Substitutions in a helical minibinder against a Gemmatimonadales RES family NAD+ phosphorylase

The starting design is a 79-residue minibinder that lays its first and third helices against a RES family NAD+ phosphorylase from Gemmatimonadales. All structures and binding outcomes described here are computed, and none has been measured.

Target sequence: MRLWRLVKTRYAATAFDGEGARLHGARWNSVGVRVAYAADSSALAVLEVLVNLGKVSVLPSYSLVAGKLPSSLMDDLEESTLPAGWNESPTPPDVQAIGDAWIGSGRFLALRVPSAIVQGSYSVLINPAHPDFGQFILEATTPYSFDARLMKLPGHVKSRRNLGVP

Starting design: SNYSDEAIKKLIRKLKIIVKMLIKYLKKKQKKNGGNPKITKLIKELEKMLKELNKDDMDDEELQKILRELVDVLELMEQ

Modelled complex:
């Protein structure tokens, strides 16, 4: 099974180490719990980063990092088992507790979960501490950049600090 | 669940920005590559999405359709 993550280029070699999620928490984990997040398509990986960007006037250089793992090491989370509002922002604590419990179980290398953004698309949680993590294979890394001049939009485009525009 | 109208409106604003960015990117790429028909089709699809996103009232089903169409465009851009 192939998986993708869009990361800032300086983090491409560590795209799946789960350090960002451990430091900050994410939808499926509380702070302190190490989880790598991937998308089941490259387009979903890109879209999820773009929709979660704050008001930025300059996009950093990104790299699209592909990886793969055996499907037999991945479990599926049924959307019907999730509490109401699981896809809201900010993430509900009971959704983070589900991911924390899954990590603590140690049963599977990966868990396929529904995307909070695109219905019928999936994210994949990867446990970097799982004994089978050595079966996760890093593949191609592709540059993925948008020209900052293409981001000149009405409203906040004139912010001199964020856009590099006078 | 209380999926608020404000959450939908916030996502629509972000999607408008993303779609406009992609249109500008593809138009610049088209100038460099001399009118590629694949790029022309993608621009037309994105311009249609932008029209839909600019409507006064959009429900969750319409928004999900746009998100799926946007995923398809992004996949085609990478080919």
């Amino acid at each position: 099974m192939r998986l993708w993550r869009l990361v800032k280029t300086r983090y491409a070699a560590t795209a799946f180490d789960g350090e960002g999620a451990r430091l900050h928490g994410a939808r499926w984990n509380s702070v302190g719990v190490r989880v790598a997040y991937a998308a089941d398509s490259s387009a979903l990986a890109v879209l999820e980063v773009l929709v979660n960007l704050g008001k930025v006037s300059v996009l950093p250089s990104y790299s699209l990092v592909a990886g793969k793992l055996p499907s037999s090491l991945m479990d599926d989370l049924e959307e019907s088992t999730l509490p109401a509002g699981w896809n809201e922002s900010p993430t509900p604590p009971d959704v983070q507790a589900i991911g924390d419990a899954w990590i603590g179980s140690g049963r599977f290398l990966a868990l396929r979960v529904p995307s909070a953004i695109v219905q019928g698309s999936y994210s994949v949680l990867i446990n970097p501490a799982h004994p089978d993590f050595g079966q996760f294979i890093l593949e191609a890394t592709t540059p993925y950049s948008f020209d900052a001049r293409l981001m000149k939009l009405p409203g906040h485009v004139k912010s001199r600090r964020n856009l590099g525009v006078p | 669940s209380n999926y608020s109208d404000e959450a939908i409106k916030k996502l629509i604003r972000k999607l408008k920005i993303i779609v406009k960015m992609l249109i500008k990117y593809l138009k610049k790429k088209q100038k460099k590559n001399g009118g590629n028909p694949k790029i022309t089709k993608l621009i037309k699809e994105l311009e249609k999405m932008l029209k839909e996103l600019n409507k006064d009232d959009m429900d969750d089903e319409e928004l999900q359709k746009i998100l799926r169409e946007l995923v398809d465009v992004l996949e085609l851009m990478e080919q």

On binder helix 1, Leu11, Lys14 and Ile18 gather around target Val51, with Ile18 also reaching target Leu50. Further along, Met21, Leu22 and Tyr25 meet target Met151, Phe146 and Leu150, and Lys28 forms a salt bridge with target Asp147. On binder helix 3, Leu67 rests on target Ile117, Leu70 on target Leu47, and Leu74 on target Ala43, Val46 and Leu47. Hydrogen bonds flank these leucines, from Gln64 to the backbone of target Ile117 and Gln119, and from Glu78 to target Ser42. Each step alters the reference, meaning the best binder so far, and is compared with it.

Step 1, S1G/L70S/E75N, sharply reduces predicted binding. In the reference, Ser1 has no stable contact, Leu70 lies against target Leu47 and Glu75 against target Ala43; the variant cannot be placed reliably. Exchanging an interface leucine for a small polar serine is a plausible cause, though its effect cannot be separated from the others.

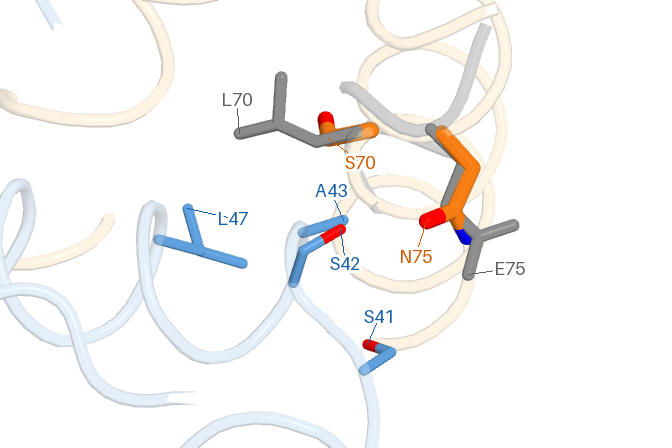
E75N and L70S beside target Ser41, Ser42, Ala43 and Leu47, with old side chains in gray, new ones in orange and target residues in blue. Only one of the repeated predictions is pictured each time, with dashes for its possible hydrogen bonds; the text counts only contacts that most of the models share.

In step 2, R68S sends computed binding far down. Arg68, on helix 3, only grazes target Val118 and Gln119, yet with serine there the model finds no dependable binding arrangement. So light a contact does not explain so large a loss.

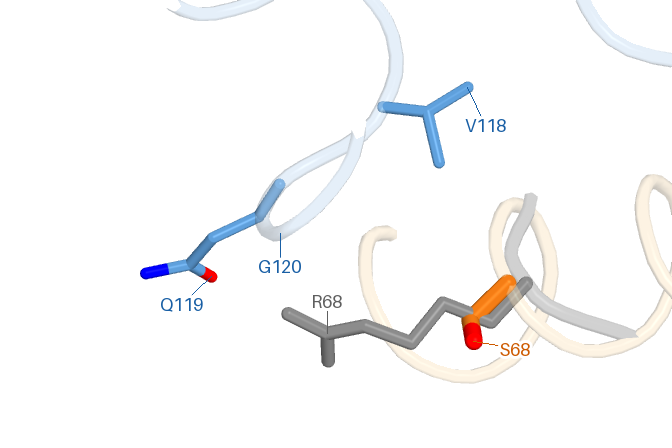
R68S near target Val118, Gln119 and Gly120.

Step 3, L11W, is predicted to boost binding greatly. Leu11 on helix 1 touches target Val51, whereas tryptophan keeps that contact and extends to target Ile117. The broad indole ring probably helps by covering the nonpolar surface between a target helix and a neighboring loop. L11W is carried forward in the new reference.

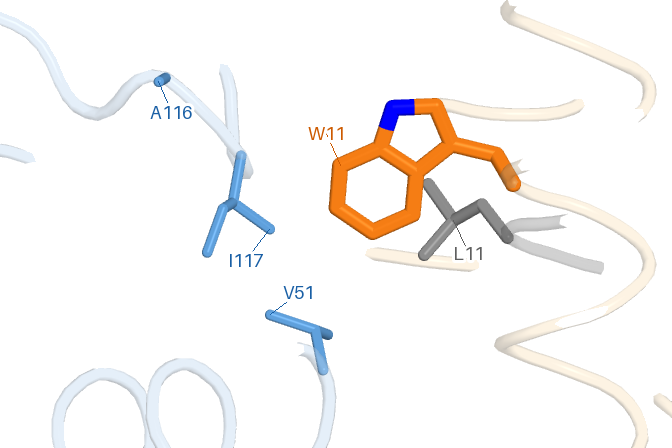
L11W with target Val51, Ala116 and Ile117.

With K29V in step 4, the design comes out behind in the prediction. Neither lysine nor valine at this helix 1 position holds a lasting contact with the target, so the interface offers no explanation. Valine's lower preference for helices may contribute.

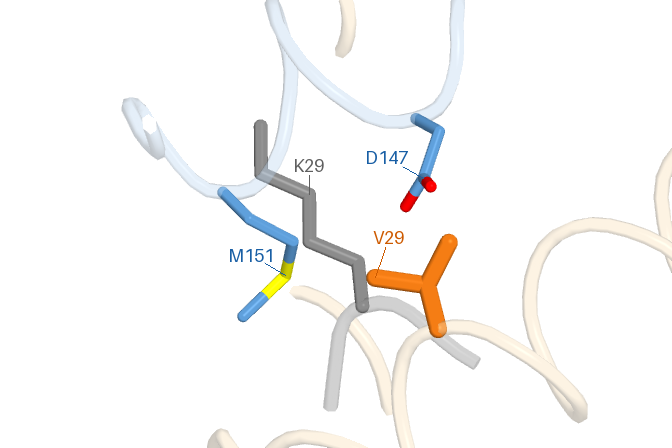
K29V with target Asp147 and Met151.

Step 5 introduces I18D, and the binder is far less likely to bind, by the model. Ile18 sits against target Leu50 and Val51, and the aspartate variant has no trustworthy placement. Burying a carboxylate on these hydrocarbon side chains would strip it of water without offering a polar partner, which likely accounts for the loss.

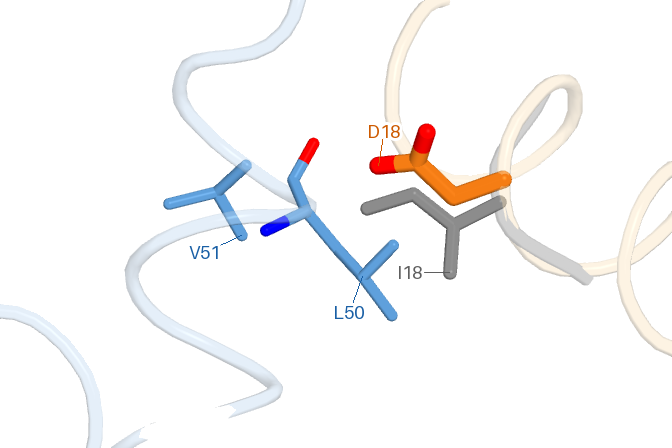
I18D, laid onto the earlier design's pose, beside target Leu50 and Val51.

Step 6, I8T, strongly reduces predicted binding. Neither residue at this helix 1 position engages the target steadily, but elsewhere Leu22 parts from target Phe146 and Leu74 from target Val46. The effect seems indirect, perhaps because isoleucine supports the binder's own packing better than the smaller, more polar threonine.

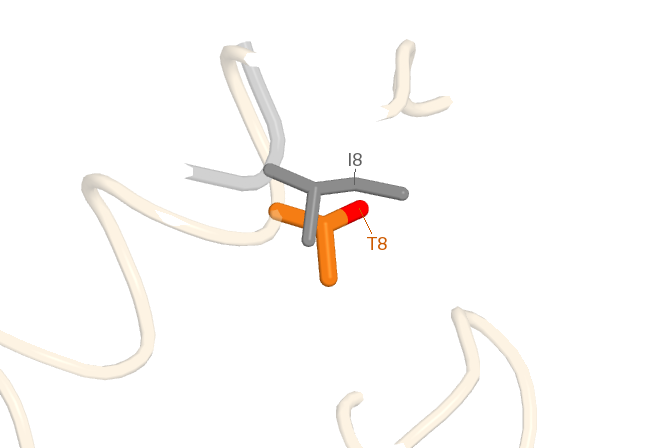
I8T, with no target residue near enough to be drawn.

Step 7 combines I18V/Q64D/E78D, and computed binding drops steeply. Val18 retains the contacts with target Leu50 and Val51. Asp64, however, loses the hydrogen bonds that glutamine makes to the target backbone and only brushes target Gln119, while Asp78 still bonds to target Ser42 but no longer reaches target Tyr144. The binder shifts, and its Tyr3 loses a hydrogen bond to the backbone of target Ala116. The aspartates may be too short, and Asp64 lacks glutamine's donor group, but no substitution is tested alone.

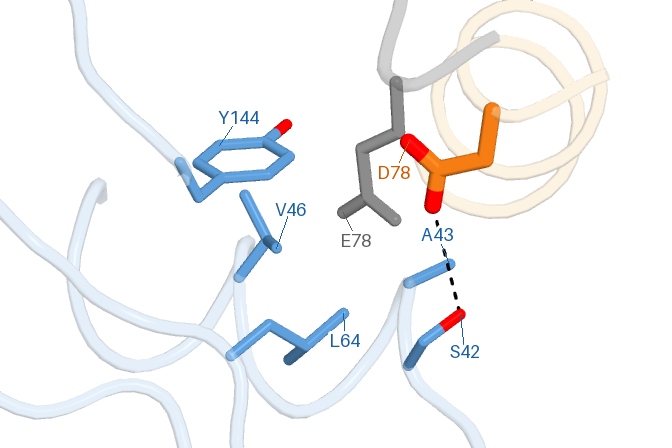
E78D among target Ser42, Ala43, Val46 and Tyr144.

In step 8, E6R/I18V/D60N improves predicted binding. Position 6 has no stable target contact before or after, Val18 occupies isoleucine's place on target Leu50 and Val51, and Asn60 gives up aspartate's faint touch on target Gln119. Elsewhere, Tyr25 gains contact with target Leu150 and Leu74 with target Leu50, while Leu22 leaves target Phe146. The gain could reflect subtle repacking or the binder's more positive charge, and cannot be assigned to one substitution. Valine's acceptance here does suggest that the aspartates are the liability in step 7. All three substitutions join L11W in the reference.

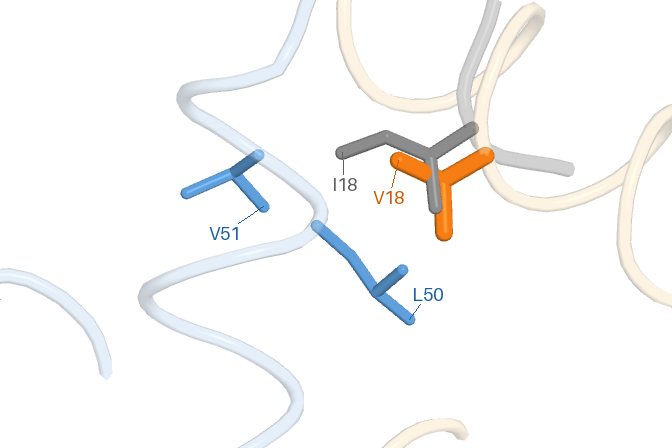
I18V against target Leu50 and Val51.

Step 9, Y3R/K29V/E78M, is predicted to diminish binding. In the binder's N-terminal loop, Arg3 keeps the hydrogen bond to the backbone of target Ala116 and adds one to that of target Ile117, but loses tyrosine's packing on target Asn87. Val29 now touches target Leu150. Met78 lies against target Ser42, Val46 and Tyr144 and bonds through its backbone to target Arg149, but lacks glutamate's hydrogen bond to target Ser42. The binder moves, bringing Tyr25 to target Phe146 and Asp147 and drawing Leu74 off target Ala43. The new contacts apparently do not repay the losses, and K29V is already unfavorable alone.

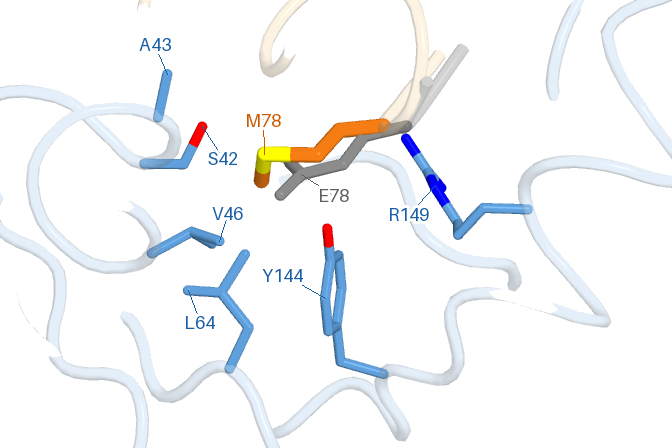
E78M, with the old binder laid onto the new pose, near target Ser42, Val46, Tyr144 and Arg149.

Step 10, K14L/K24S/Q64E, comes out far behind in the prediction. The variant has no well-defined position on the target. In the reference, Lys14 merely skims target Val51 and Asn52, and Lys24 target Leu150, whereas Gln64 bonds to the backbone of target Ile117 and Gln119. Glutamate matches glutamine in length but cannot donate a hydrogen bond to a backbone carbonyl, making Q64E a reasonable, though unproven, suspect.

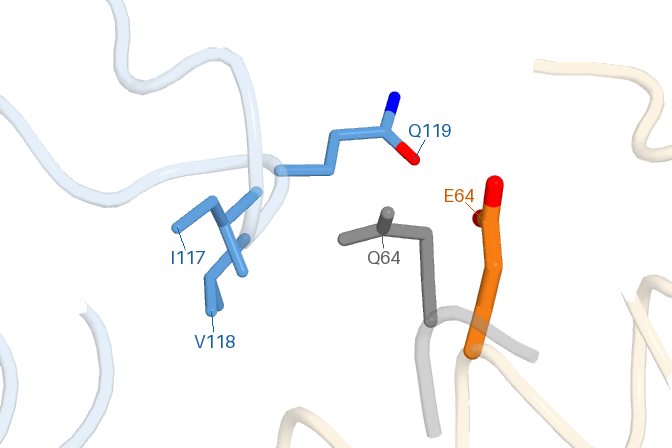
Q64E beside target Ile117, Val118 and Gln119.

With S1H/Y25M/Q64Y in step 11, computed binding goes down. In the current reference, Ser1 hydrogen bonds to target Trp86 and, through its backbone, to target Glu79, Asn87 and Gln119; histidine simply leans on target Trp86. Met25 preserves the contact with target Leu150. Tyr64 rests on target Gln119 without glutamine's hydrogen bonds, and Val71 gains contact with target Val118. Trading polar bonds for packing at positions 1 and 64 probably costs more than it returns.

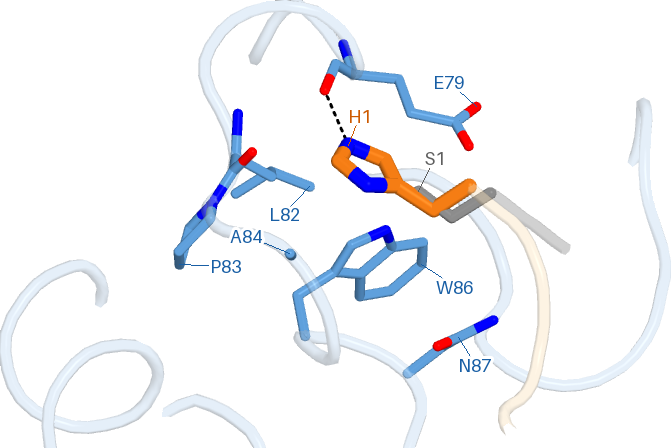
S1H near target Glu79, Trp86 and Asn87.

Step 12, S4W, leaves the design less likely to bind, by the model. Ser4 scarcely meets target Glu88, while tryptophan settles on target Asn87. Ser1 and Tyr3 both lose hold of that asparagine, and Tyr3 moves to target Glu88 and Ser89, giving up its bond to target Ala116. The large ring appears to win its contact by displacing its neighbors in the loop.

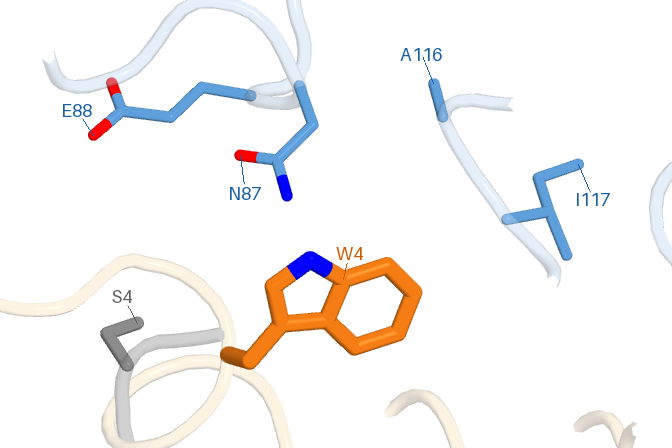
S4W with target Asn87, Glu88, Ala116 and Ile117.

In step 13, W11E greatly reduces predicted binding. Trp11 spans target Val51 and Ile117, whereas glutamate makes no persistent contact. Ser4 and Ala7 pick up target Glu88, but Ser1 loses its bond to target Asn87 and Leu74 its contact with target Leu50. Together with step 3, this suggests that position 11 benefits from a large hydrophobic surface.

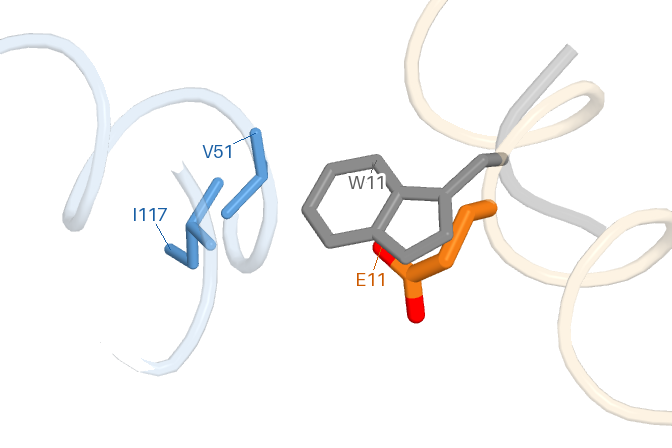
W11E with target Val51 and Ile117.

Step 14, K24R/K28P/E75D, leaves predicted binding essentially unchanged. Arg24 exchanges a marginal contact with target Leu150 for packing on target Leu153. Pro28 touches target Leu150, removing both lysine's salt bridge with target Asp147 and its closeness to the like-charged target Arg149. Asp75 loosens the contact with target Ala43. Gains and losses may cancel, or these positions may matter little; the substitutions are not kept.

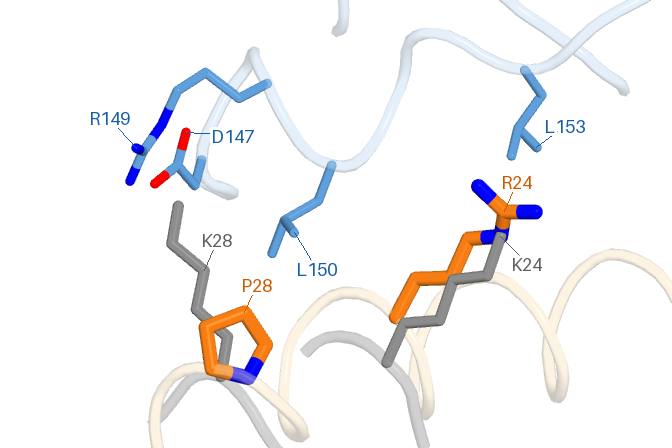
K28P and K24R near target Asp147, Arg149, Leu150 and Leu153.

Step 15 makes R68E, and computed binding falls. Glutamate, like arginine, only brushes target Val118 and Gln119, while Leu74 slips off target Leu50. Since serine is also unfavorable here, arginine may contribute through its charge or by stabilizing the binder, but the direct contacts do not settle the matter.

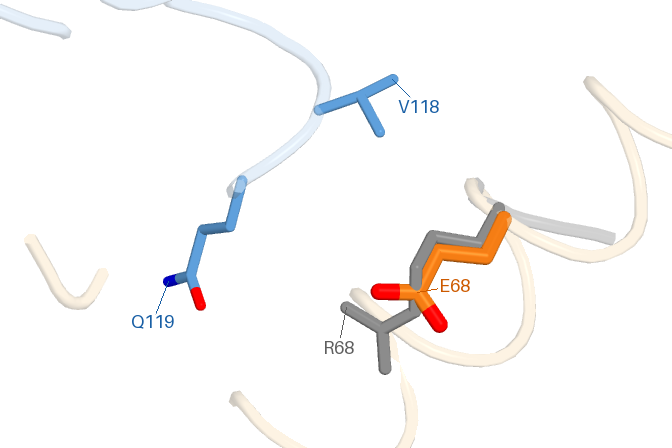
R68E beside target Val118 and Gln119.

Step 16, L67F/R68W/L74H, is predicted to diminish binding severely. No reliable complex emerges. In the reference, Leu67 fits against target Ile117, and Leu74 against target Ala43, Val46, Leu47 and Leu50. Rigid rings may fit these sites poorly, especially a polar histidine, although removing Arg68 from beside target Val118 and Gln119 could itself explain part of the loss.

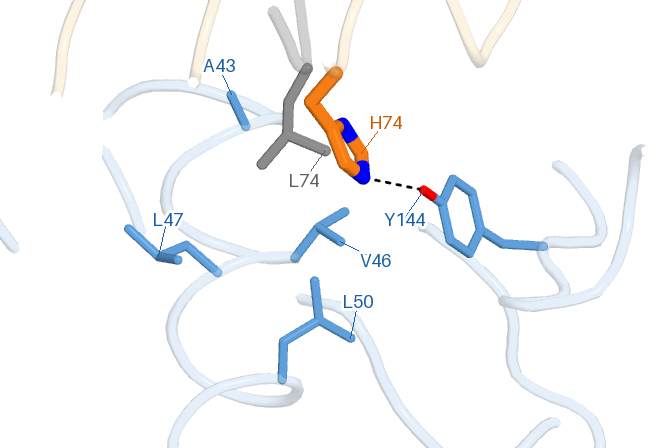
L74H among target Ala43, Val46, Leu47, Leu50 and Tyr144.

With Y25K/R68A/L74M in step 17, the design falls far behind in the prediction. Lys25 loses tyrosine's contact with target Leu150, Ala68 stays at the fringe of target Val118 and Gln119, and Met74 keeps target Ala43 and Val46 but loses target Leu47 and Leu50. The binder repositions, with Trp11 and Lys14 reaching target Leu50 while Ser1 and Tyr3 release target Asn87. Poorer hydrophobic coverage by both helices is a likely contributor, again confounded with the loss of Arg68.

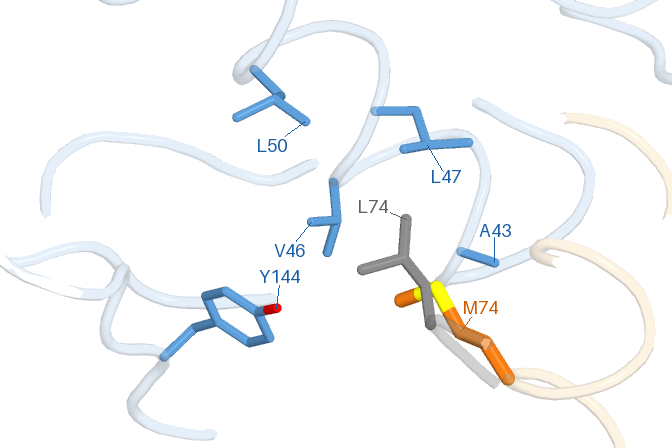
L74M with target Ala43, Val46, Leu47, Leu50 and Tyr144.

Step 18, L67W/L70F/E78I, makes binding much less likely, by the model. Where the variant would sit is uncertain. Aromatic rings replace the leucines that meet target Ile117 and Leu47, and isoleucine replaces the glutamate that bonds to target Ser42 and rests on target Tyr144. Crowding along helix 3 and loss of the hydrogen bond could each play a part.

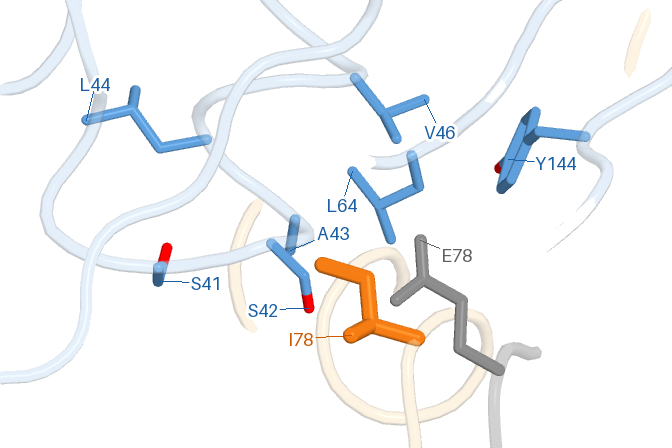
E78I, laid onto the earlier design's pose, near target Ser42, Ala43, Val46 and Tyr144.

The best design overall is the reference from step 8, E6R/L11W/I18V/D60N. Its predicted binding is greatly improved over the start, and its interface is modelled with confidence.

Final design: SNYSDRAIKKWIRKLKIVVKMLIKYLKKKQKKNGGNPKITKLIKELEKMLKELNKDDMDNEELQKILRELVDVLELMEQ

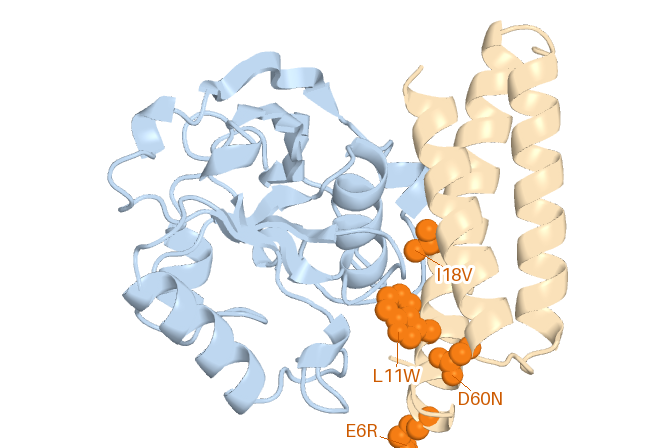
The final complex, with the target in pale blue, the binder in pale orange and the side chains of E6R/L11W/I18V/D60N as orange spheres.

The predictions favor a binder that covers this target's nonpolar surface with well-fitted hydrophobic side chains. The clearest preference is for tryptophan at binder position 11, bridging target Val51 and Ile117. Position 18 suits valine or isoleucine against target Leu50 and Val51, while Met21 and Tyr25 extend the coverage to target Phe146, Leu150 and Met151. On helix 3, leucines at 67, 70 and 74 are favored, although their replacements are tested only in combination.

Around this core, the predictions favor retaining specific polar contacts: Ser1 and Tyr3 near target Asn87, an amide at position 64 for the backbone of target Ile117 and Gln119, and a glutamate at 78 that reaches both target Ser42 and Tyr144. They also favor keeping Ile8, Lys29 and Arg68 of the binder, despite little or no direct contact. They disfavor carboxylates at positions 11 and 18, a bulky ring at position 4, and combinations that put aromatic rings in place of the helix 3 leucines or trade the flanking hydrogen bonds for packing.